Antibody mutations at the surface of a DUF5615 domain-containing protein

The surface this antibody Fv covers on its target, a DUF5615 domain-containing protein, is a patch of helices and loops rich in charged side chains.

Target sequence: MRILLDECVTKRLKSALEGLEVLTVAEMKWNGVKNGKLLALCEENSFDILLTIDKNIVNQQNIEKFNISIVVFNSSSSKLEELEVFIPAFKANLNHFEKRIAYVIDKQDIQKKI

Starting antibody: VH: QVQLQESGPGLVKPSETLSLTCTVSGFSVTDSESHWVRQAPGKGLEWLGVIEPSGLTEYNTPFTSRLTISVDTSKNQFSLKLSSVTAADTAVYYCAREEEDVLEHWGQGTLVTVSS VL: EIVLTQSPDFQSVTPKEKVTITCRASQSVKDYLHWYQQKPDQSPKLLIKHASQSVSGIPSRFSGSGSGTDFTLTINSLEAEDAATYYCQQLYSDPSTFGQGTKLEIK

Modelled complex:
């Protein structure tokens, strides 16, 4: 399972995801890429999950056309300690995220969007 | 070969803004996290802050209202601005590059003295 | 904020002796704990990364151990050139923090 951390997510979050294959936009050399092209790049490079805190991605893009799962942490902050509260729910549901669907995690609750 | 070099005024007056630039070669500032660390004379190392390739910043708590770290990708540089300085801000300032969660490469440091 | 406490603050040592410096974190930093050497008027130099990983160009007499909250830097058979101040640093959580430093002097 390949997970991409969106630009708005601190790389420090990798420490909470040890044991998973986690890459950043910077590691892929995709800095500044807009959401539509980012989703296409994720699909082309066989990413399974795009992890973000950008809630607007769900409304701005036709998610159904991209073979990737989008997981949004409903956080106003990119700080590690604030993002860590979402990790238990994220890990518990790793095998249940469907492609072409966006999910919003609100601490312990997960809402399927589209 | 990765190299970092600090530059800027060595003397800053109280209440003014301390401004430093770190020029990086051998890597792009877009490839890794960029840090500022300082050391007051005879004292230990104090972490100031970091900027990620994404532009995300984190600042040490005492500095959150006074510190700005920014990047200029066209010049392969990153910068520090510290406002409202006092004599307590007199220190050697280091820039450093993070690689795999480690400050692996450091500049040589530049002394900034805050004095009238 | 994660506080790193080094011990001792200062040690005067004889060449060829084994030196042990400890670093204790106020909460777990896993293995995101790094050791640096700083000689007078020089920038810090990385000695050990991720608690115990060797660094290219660093003499094998330097080693690190520990994880979580308790970490140790060991110098097996101290040399005169090892007179310096040693710092631990955690880069697990922002703000990153350094220990207060340990100064080693040669008798």
């Amino acid at each position: 399972m390949r997970i991409l951390l969106d630009e708005c997510v601190t790389k420090r979050l990798k420490s909470a995801l040890e044991g998973l294959e986690v890459l950043t936009v910077a590691e892929m050399k995709w800095n500044g890429v807009k959401n539509g092209k980012l989703l296409a790049l994720c699909e082309e490079n066989s990413f399974d999950i795009l992890l973000t805190i950008d809630k607007n991605i769900v409304n701005q893009q036709n998610i159904e056309k991209f073979n990737i799962s989008i997981v949004v942490f409903n956080s106003s902050s990119s700080k590690l300690e604030e993002l860590e509260v979402f990790i238990p729910a994220f890990k518990a549901n790793l095998n249940h995220f469907e492609k072409r669907i966006a999910y919003v995690i609100d601490k312990q609750d997960i809402q399927k969007k589209i | 070969q990765v190299q970092l070099q600090e530059s800027g005024p060595g003397l800053v007056k109280p209440s003014e803004t301390l401004s430093l630039t770190c020029t990086v070669s051998g890597f792009s500032v877009t490839d890794s996290e960029s840090h500022w660390v300082r050391q007051a004379p005879g004292k230990g190392l104090e972490w100031l802050g970091v900027i990620e390739p994404s532009g995300l910043t984190e600042y040490n708590t005492p500095f959150t209202s006074r510190l700005t770290i920014s990047v200029d990708t066209s010049k392969n540089q990153f910068s520090l601005k510290l406002s409202s300085v006092t004599a307590a801000d007199t220190a050697v300032y280091y820039c450093a590059r993070e690689e795999e969660d480690v400050l692996e490469h450091w500049g040589q440091g530049t002394l900034v003295t805050v004095s009238s | 904020e994660i506080v790193l406490t080094q011990s001792p603050d200062f040690q005067s040592v004889t060449p060829k002796e084994k030196v042990t410096i400890t670093c204790r974190a106020s909460q777990s930093v896993k293995d995101y704990l790094h050791w640096y050497q700083q000689k007078p008027d020089q920038s810090p130099k990385l000695l050990i990364k991720h608690a115990s990983q060797s660094v290219s160009g660093i003499p094998s007499r330097f080693s690190g151990s520990g994880s979580g909250t308790d970490f140790t830097l060991t110098i097996n058979s101290l040399e005169a050139e090892d007179a310096a101040t040693y710092y631990c640093q955690q880069l697990y959580s922002d703000p990153s923090t350094f220990g207060q430093g340990t100064k080693l002097e040669i008798k």

All structures and outcomes here come from computation, and none has been measured. Residues are numbered sequentially along each chain, not by an antibody scheme. Each mutant is compared with the parent sequence, meaning the best design up to that point.

1. Light-chain Leu91, in CDR-L3, rests against target Arg12. What does Leu91Asp do? Prediction: It is expected to hurt badly. The mutant has no reliable modelled placement on the target. Although aspartate could pair with arginine, the loss of leucine's nonpolar contact probably matters more.

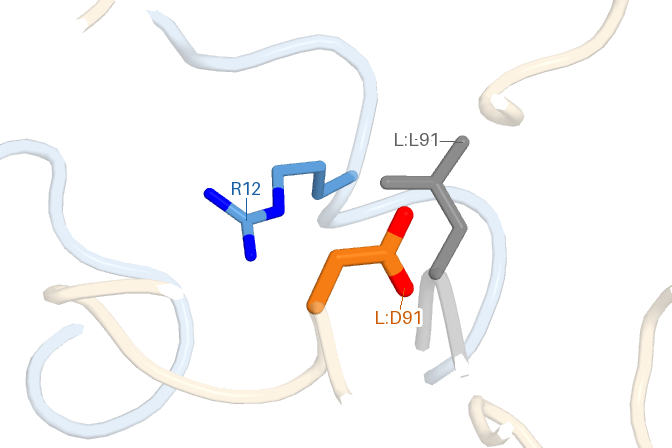
Light-chain Leu91Asp beside target Arg12, with the old side chain gray, the new one orange and the target blue. In every panel, a dashed line is a polar contact in that particular model; some don't hold up in repeat predictions, and the text doesn't count them.

2. Heavy-chain Ser54, in CDR-H2, lies against target Glu7. How does Ser54Glu fare? Prediction: The modelled interface deteriorates sharply. No dependable arrangement of the complex emerges, plausibly because a longer, negative side chain crowds and repels the target's glutamate.

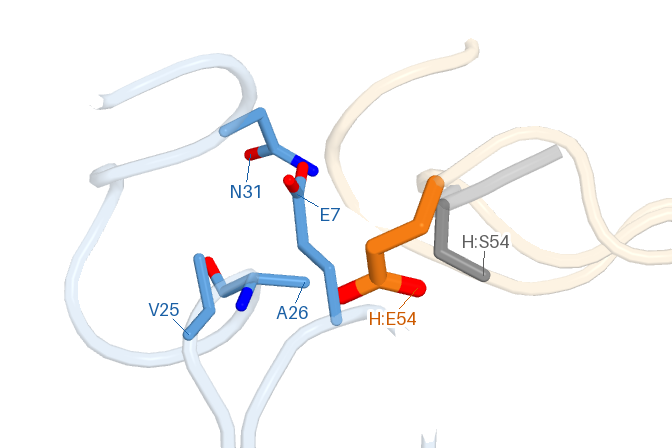
Heavy-chain Ser54Glu, laid onto the parent's pose, with target Glu7, Val25, Ala26 and Asn31.

3. Heavy-chain Glu33, in CDR-H1, lies along target Lys11 and forms a salt bridge with it. What follows from Glu33Asp? Prediction: The mutation is expected to reduce affinity greatly. The antibody's position becomes uncertain. Aspartate keeps the charge but is one carbon shorter, which suggests that reach matters here.

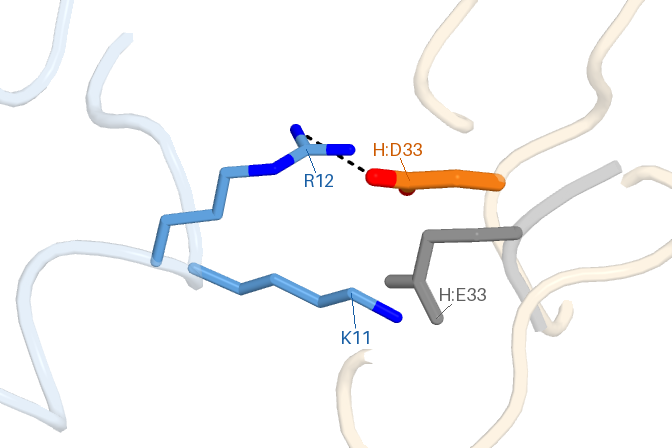
Heavy-chain Glu33Asp with target Lys11 and Arg12.

4. What happens when light-chain Leu91Ser replaces the leucine that touches target Arg12? Prediction: A large loss of affinity is expected. The model cannot place this mutant with confidence. Since neutral serine and charged aspartate both fare poorly, the likely common cause is the missing hydrophobic bulk.

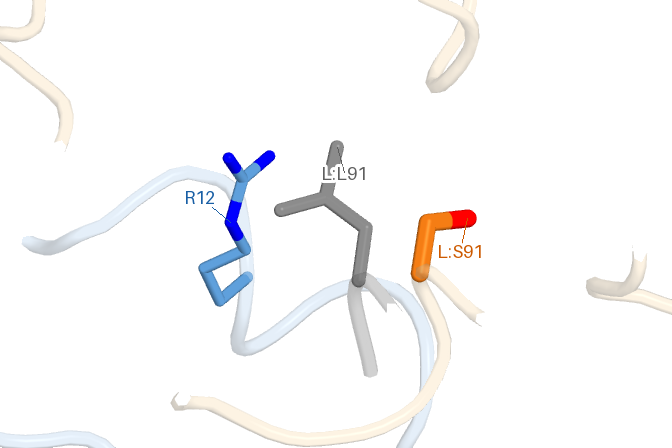
Light-chain Leu91Ser with target Arg12.

5. Light-chain Tyr92, in CDR-L3, sits against target Ser15. What is the effect of Tyr92Lys? Prediction: It is expected to help, and it joins the parent sequence. The lysine forms a salt bridge with target Glu84. Its long, positive side chain seems to exploit a charge that tyrosine cannot complement.

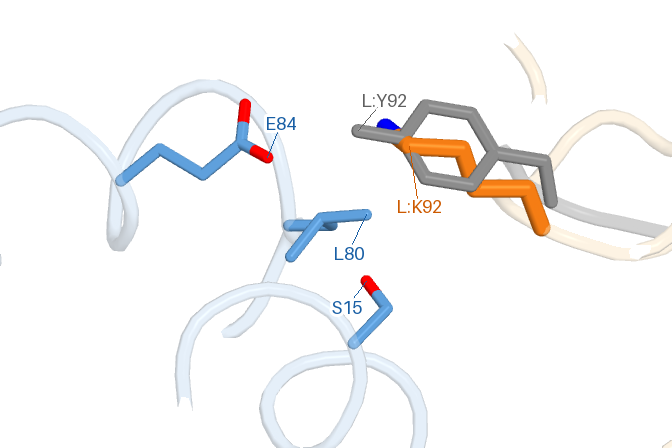
Light-chain Tyr92Lys with target Ser15, Leu80 and Glu84.

6. Heavy-chain Glu98, in CDR-H3, makes salt bridges with target Lys11 and Arg12. How does Glu98Asp compare? Prediction: The modelled interface deteriorates severely. No trustworthy binding geometry is found. As at heavy-chain position 33, the shorter acid may hold its charge too far from its partners.

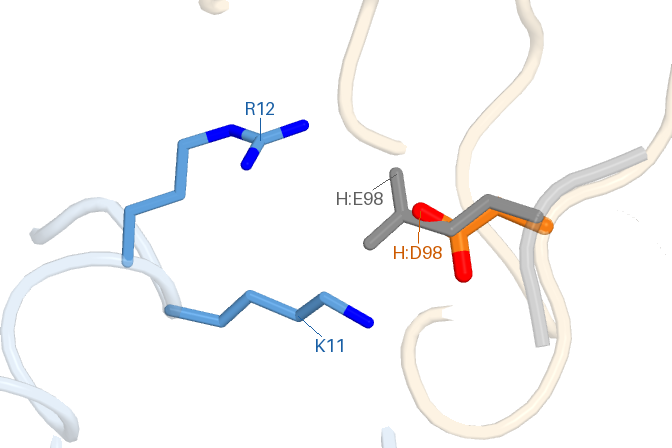
Heavy-chain Glu98Asp with target Lys11 and Arg12.

7. What if the same glutamate, paired with target Lys11 and Arg12, undergoes heavy-chain Glu98Ser? Prediction: This is expected to hurt greatly. The complex is again poorly defined. Serine offers neither charge nor length, and together with the aspartate mutant it suggests that this position needs glutamate's full reach.

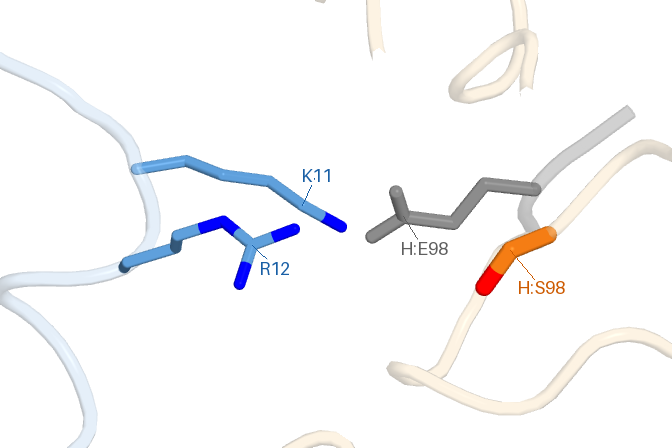
Heavy-chain Glu98Ser with target Lys11 and Arg12.

8. Light-chain Lys30, in CDR-L1, hydrogen-bonds to the backbone of target Ser15 and, in the current parent sequence, forms a salt bridge with target Glu18. What does Lys30Glu bring? Prediction: It is expected to reduce affinity steeply. The mutant lacks a convincing docked position. Glutamate cannot donate lysine's hydrogen bond, and it probably repels target Glu18.

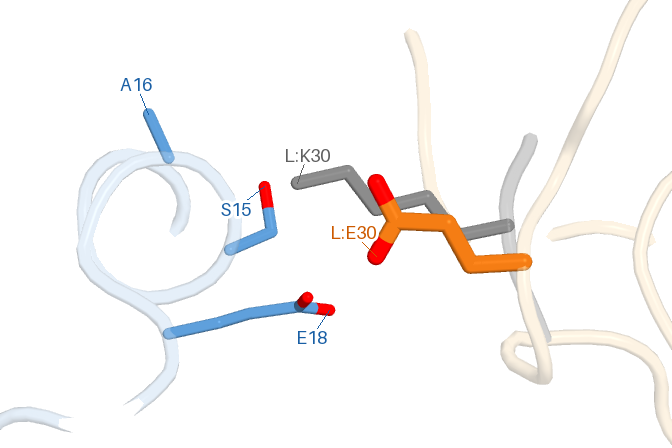
Light-chain Lys30Glu with target Ser15, Ala16 and Glu18.

9. Heavy-chain Asp101, in CDR-H3, forms salt bridges with target Lys11 and Arg12. What comes of Asp101Phe? Prediction: The modelled interface improves, and the mutation is carried forward. The ring lies against target Lys11, Arg12 and Lys14. Elsewhere, light-chain Tyr32 gains packing with target Glu18, as does light-chain Asp94 with target Arg12, while heavy-chain Glu100 comes near the like charge of target Glu27. Lysine and arginine have long hydrocarbon stems, and covering them may be worth more than another acid where heavy-chain Glu33 and Glu98 already supply negative charge.

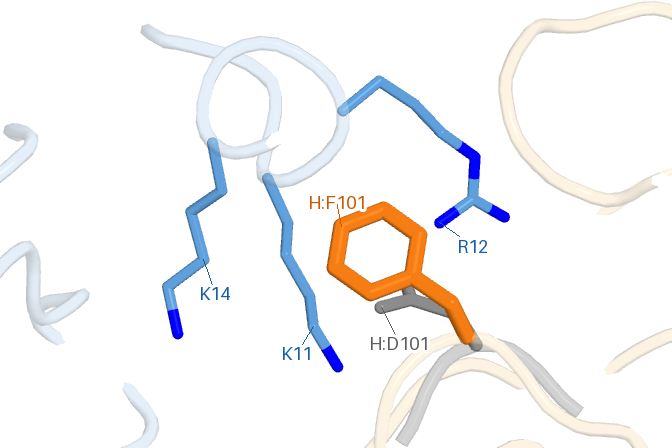
Heavy-chain Asp101Phe with target Lys11, Arg12 and Lys14.

10. Light-chain Tyr32, in CDR-L1, contacts target Ser15 and Glu18 and hydrogen-bonds to the latter. How does Tyr32Glu turn out? Prediction: Affinity is expected to fall a long way. The glutamate makes no lasting contact with the target. Heavy-chain Phe101 loses touch with target Lys14 and light-chain Lys30 loses its hydrogen bond to target Ser15, although heavy-chain Leu56 picks up target Val9. Removing the ring and putting an acid near target Glu18 probably loosens this side of the interface.

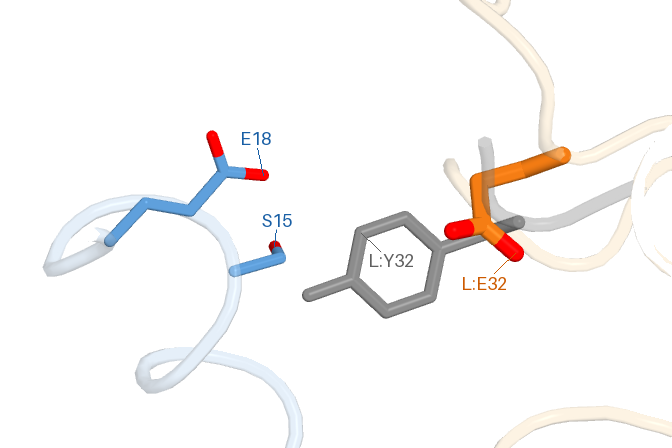
Light-chain Tyr32Glu with target Ser15 and Glu18.

11. Light-chain Lys30 engages the backbone of target Ser15 and the charge of target Glu18. What does Lys30Tyr change? Prediction: It is expected to hurt, though less than glutamate does at this position. The tyrosine only grazes those target residues. Both mutants point to the value of a flexible, positive hydrogen-bond donor here.

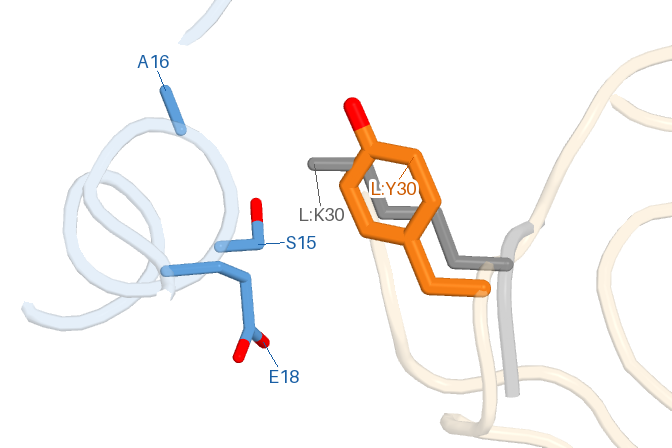
Light-chain Lys30Tyr with target Ser15, Ala16 and Glu18.

12. Heavy-chain Leu56, in CDR-H2, nestles against target Thr10 and Ser78. What is the result of Leu56Tyr? Prediction: The modelled interface deteriorates drastically. How the mutant would sit on the target is unclear. The larger, rigid ring may not fit against these target loops.

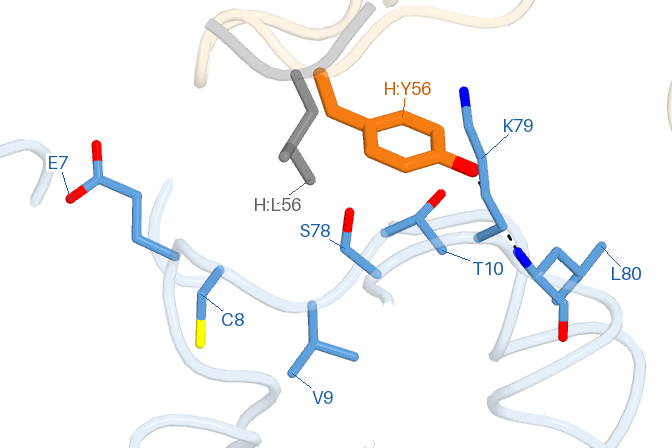
Heavy-chain Leu56Tyr with target Glu7 to Thr10 and Ser78 to Leu80.

13. Heavy-chain Phe101 covers target Lys11, Arg12 and Lys14. How does Phe101Tyr, which adds a hydroxyl, perform? Prediction: It is expected to reduce affinity, so phenylalanine stays. Tyrosine still lies against target Lys11 and Arg12 and hydrogen-bonds to the Lys11 backbone, but it no longer touches target Lys14, and heavy-chain Glu98 loses its salt bridge to target Lys11. Close approaches of like charges also disappear, between heavy-chain Glu100 and target Glu27 and between light-chain Asp31 and target Glu18. Accommodating the hydroxyl may shift the loop at a cost that exceeds the benefits.

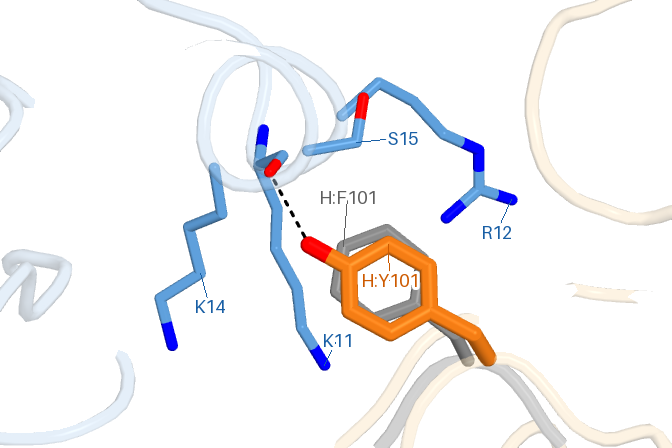
Heavy-chain Phe101Tyr with target Lys11, Arg12, Lys14 and Ser15.

14. What happens when heavy-chain Leu56Ile swaps the leucine touching target Thr10 and Ser78 for its isomer? Prediction: The modelled interface deteriorates. Isoleucine keeps the contact with target Thr10 but not Ser78, and light-chain Leu91 loses its packing against target Arg12. Taken with the tyrosine mutant, this suggests that shape matters here as well as hydrophobicity.

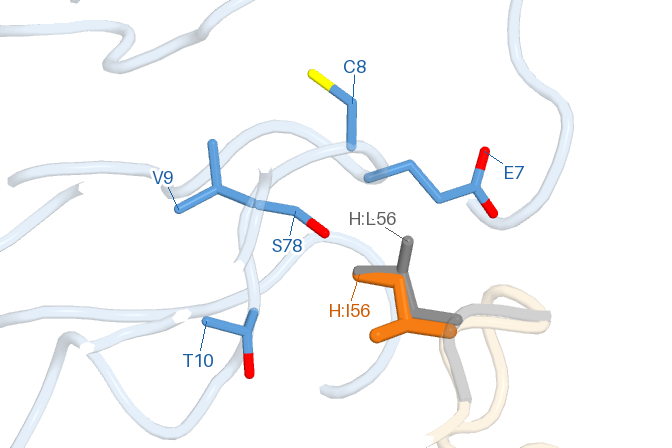
Heavy-chain Leu56Ile with target Glu7 to Thr10 and Ser78.

15. Light-chain Asp94, in CDR-L3, lies against target Arg12 and forms a salt bridge with it. What does Asp94Tyr do? Prediction: It is expected to enhance affinity, and it is kept. The tyrosine both hydrogen-bonds to target Arg12 and rests against it. Meanwhile, heavy-chain Glu52 and Ser54 lose hydrogen bonds to the backbone of target Lys11 and Glu7, respectively, and heavy-chain Leu56 loses contact with target Thr10. A broad ring against an arginine already paired with heavy-chain Glu98 may outweigh these losses, though the contacts alone do not settle the reason.

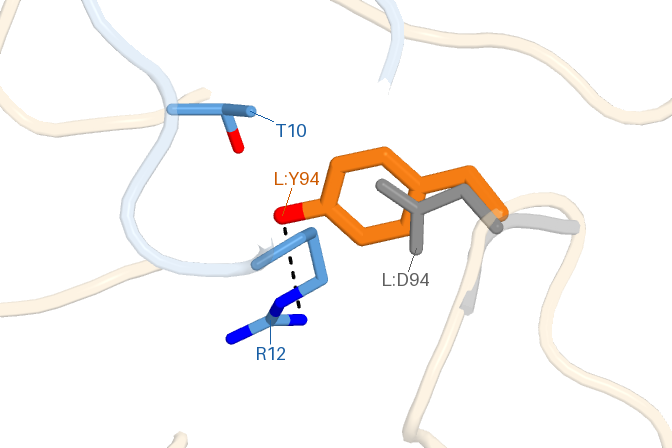
Light-chain Asp94Tyr with target Thr10 and Arg12.

The best design overall combines light-chain Tyr92Lys, heavy-chain Asp101Phe and light-chain Asp94Tyr. Its interface is modelled with confidence, and it is predicted to bind far better than the starting antibody.

Final antibody: VH: QVQLQESGPGLVKPSETLSLTCTVSGFSVTDSESHWVRQAPGKGLEWLGVIEPSGLTEYNTPFTSRLTISVDTSKNQFSLKLSSVTAADTAVYYCAREEEFVLEHWGQGTLVTVSS VL: EIVLTQSPDFQSVTPKEKVTITCRASQSVKDYLHWYQQKPDQSPKLLIKHASQSVSGIPSRFSGSGSGTDFTLTINSLEAEDAATYYCQQLKSYPSTFGQGTKLEIK

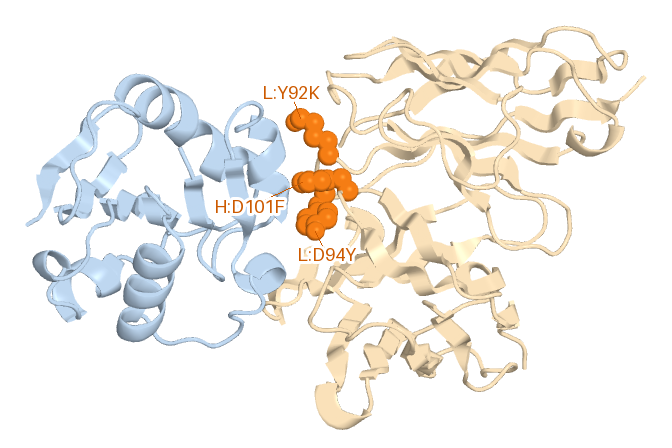
The whole final complex, with the target pale blue, the antibody pale orange and the side chains that differ from the start as orange spheres.

The predictions favor a binder that surrounds target Lys11 and Arg12 with both charge and packing. Full-length glutamates at heavy-chain positions 33 and 98 supply the charge, while heavy-chain Phe101, light-chain Tyr94 and light-chain Leu91 supply aromatic or hydrophobic bulk. Near target Ser15, Glu18 and Glu84, the preference is for lysines at light-chain positions 30 and 92 and a hydrogen-bonding tyrosine at light-chain position 32. Leucine is the best residue tried at both heavy-chain position 56 and light-chain position 91, although neither shows a clear target contact in the final model.

The predictions disfavor shortening those glutamates, placing new acids near target Glu7 or Glu18, changing either leucine to the residues tried, and adding a hydroxyl to heavy-chain Phe101. They do not require every salt bridge to be kept: where a glutamate already pairs with the target's basic residues, an aromatic ring can be preferable to a further acid.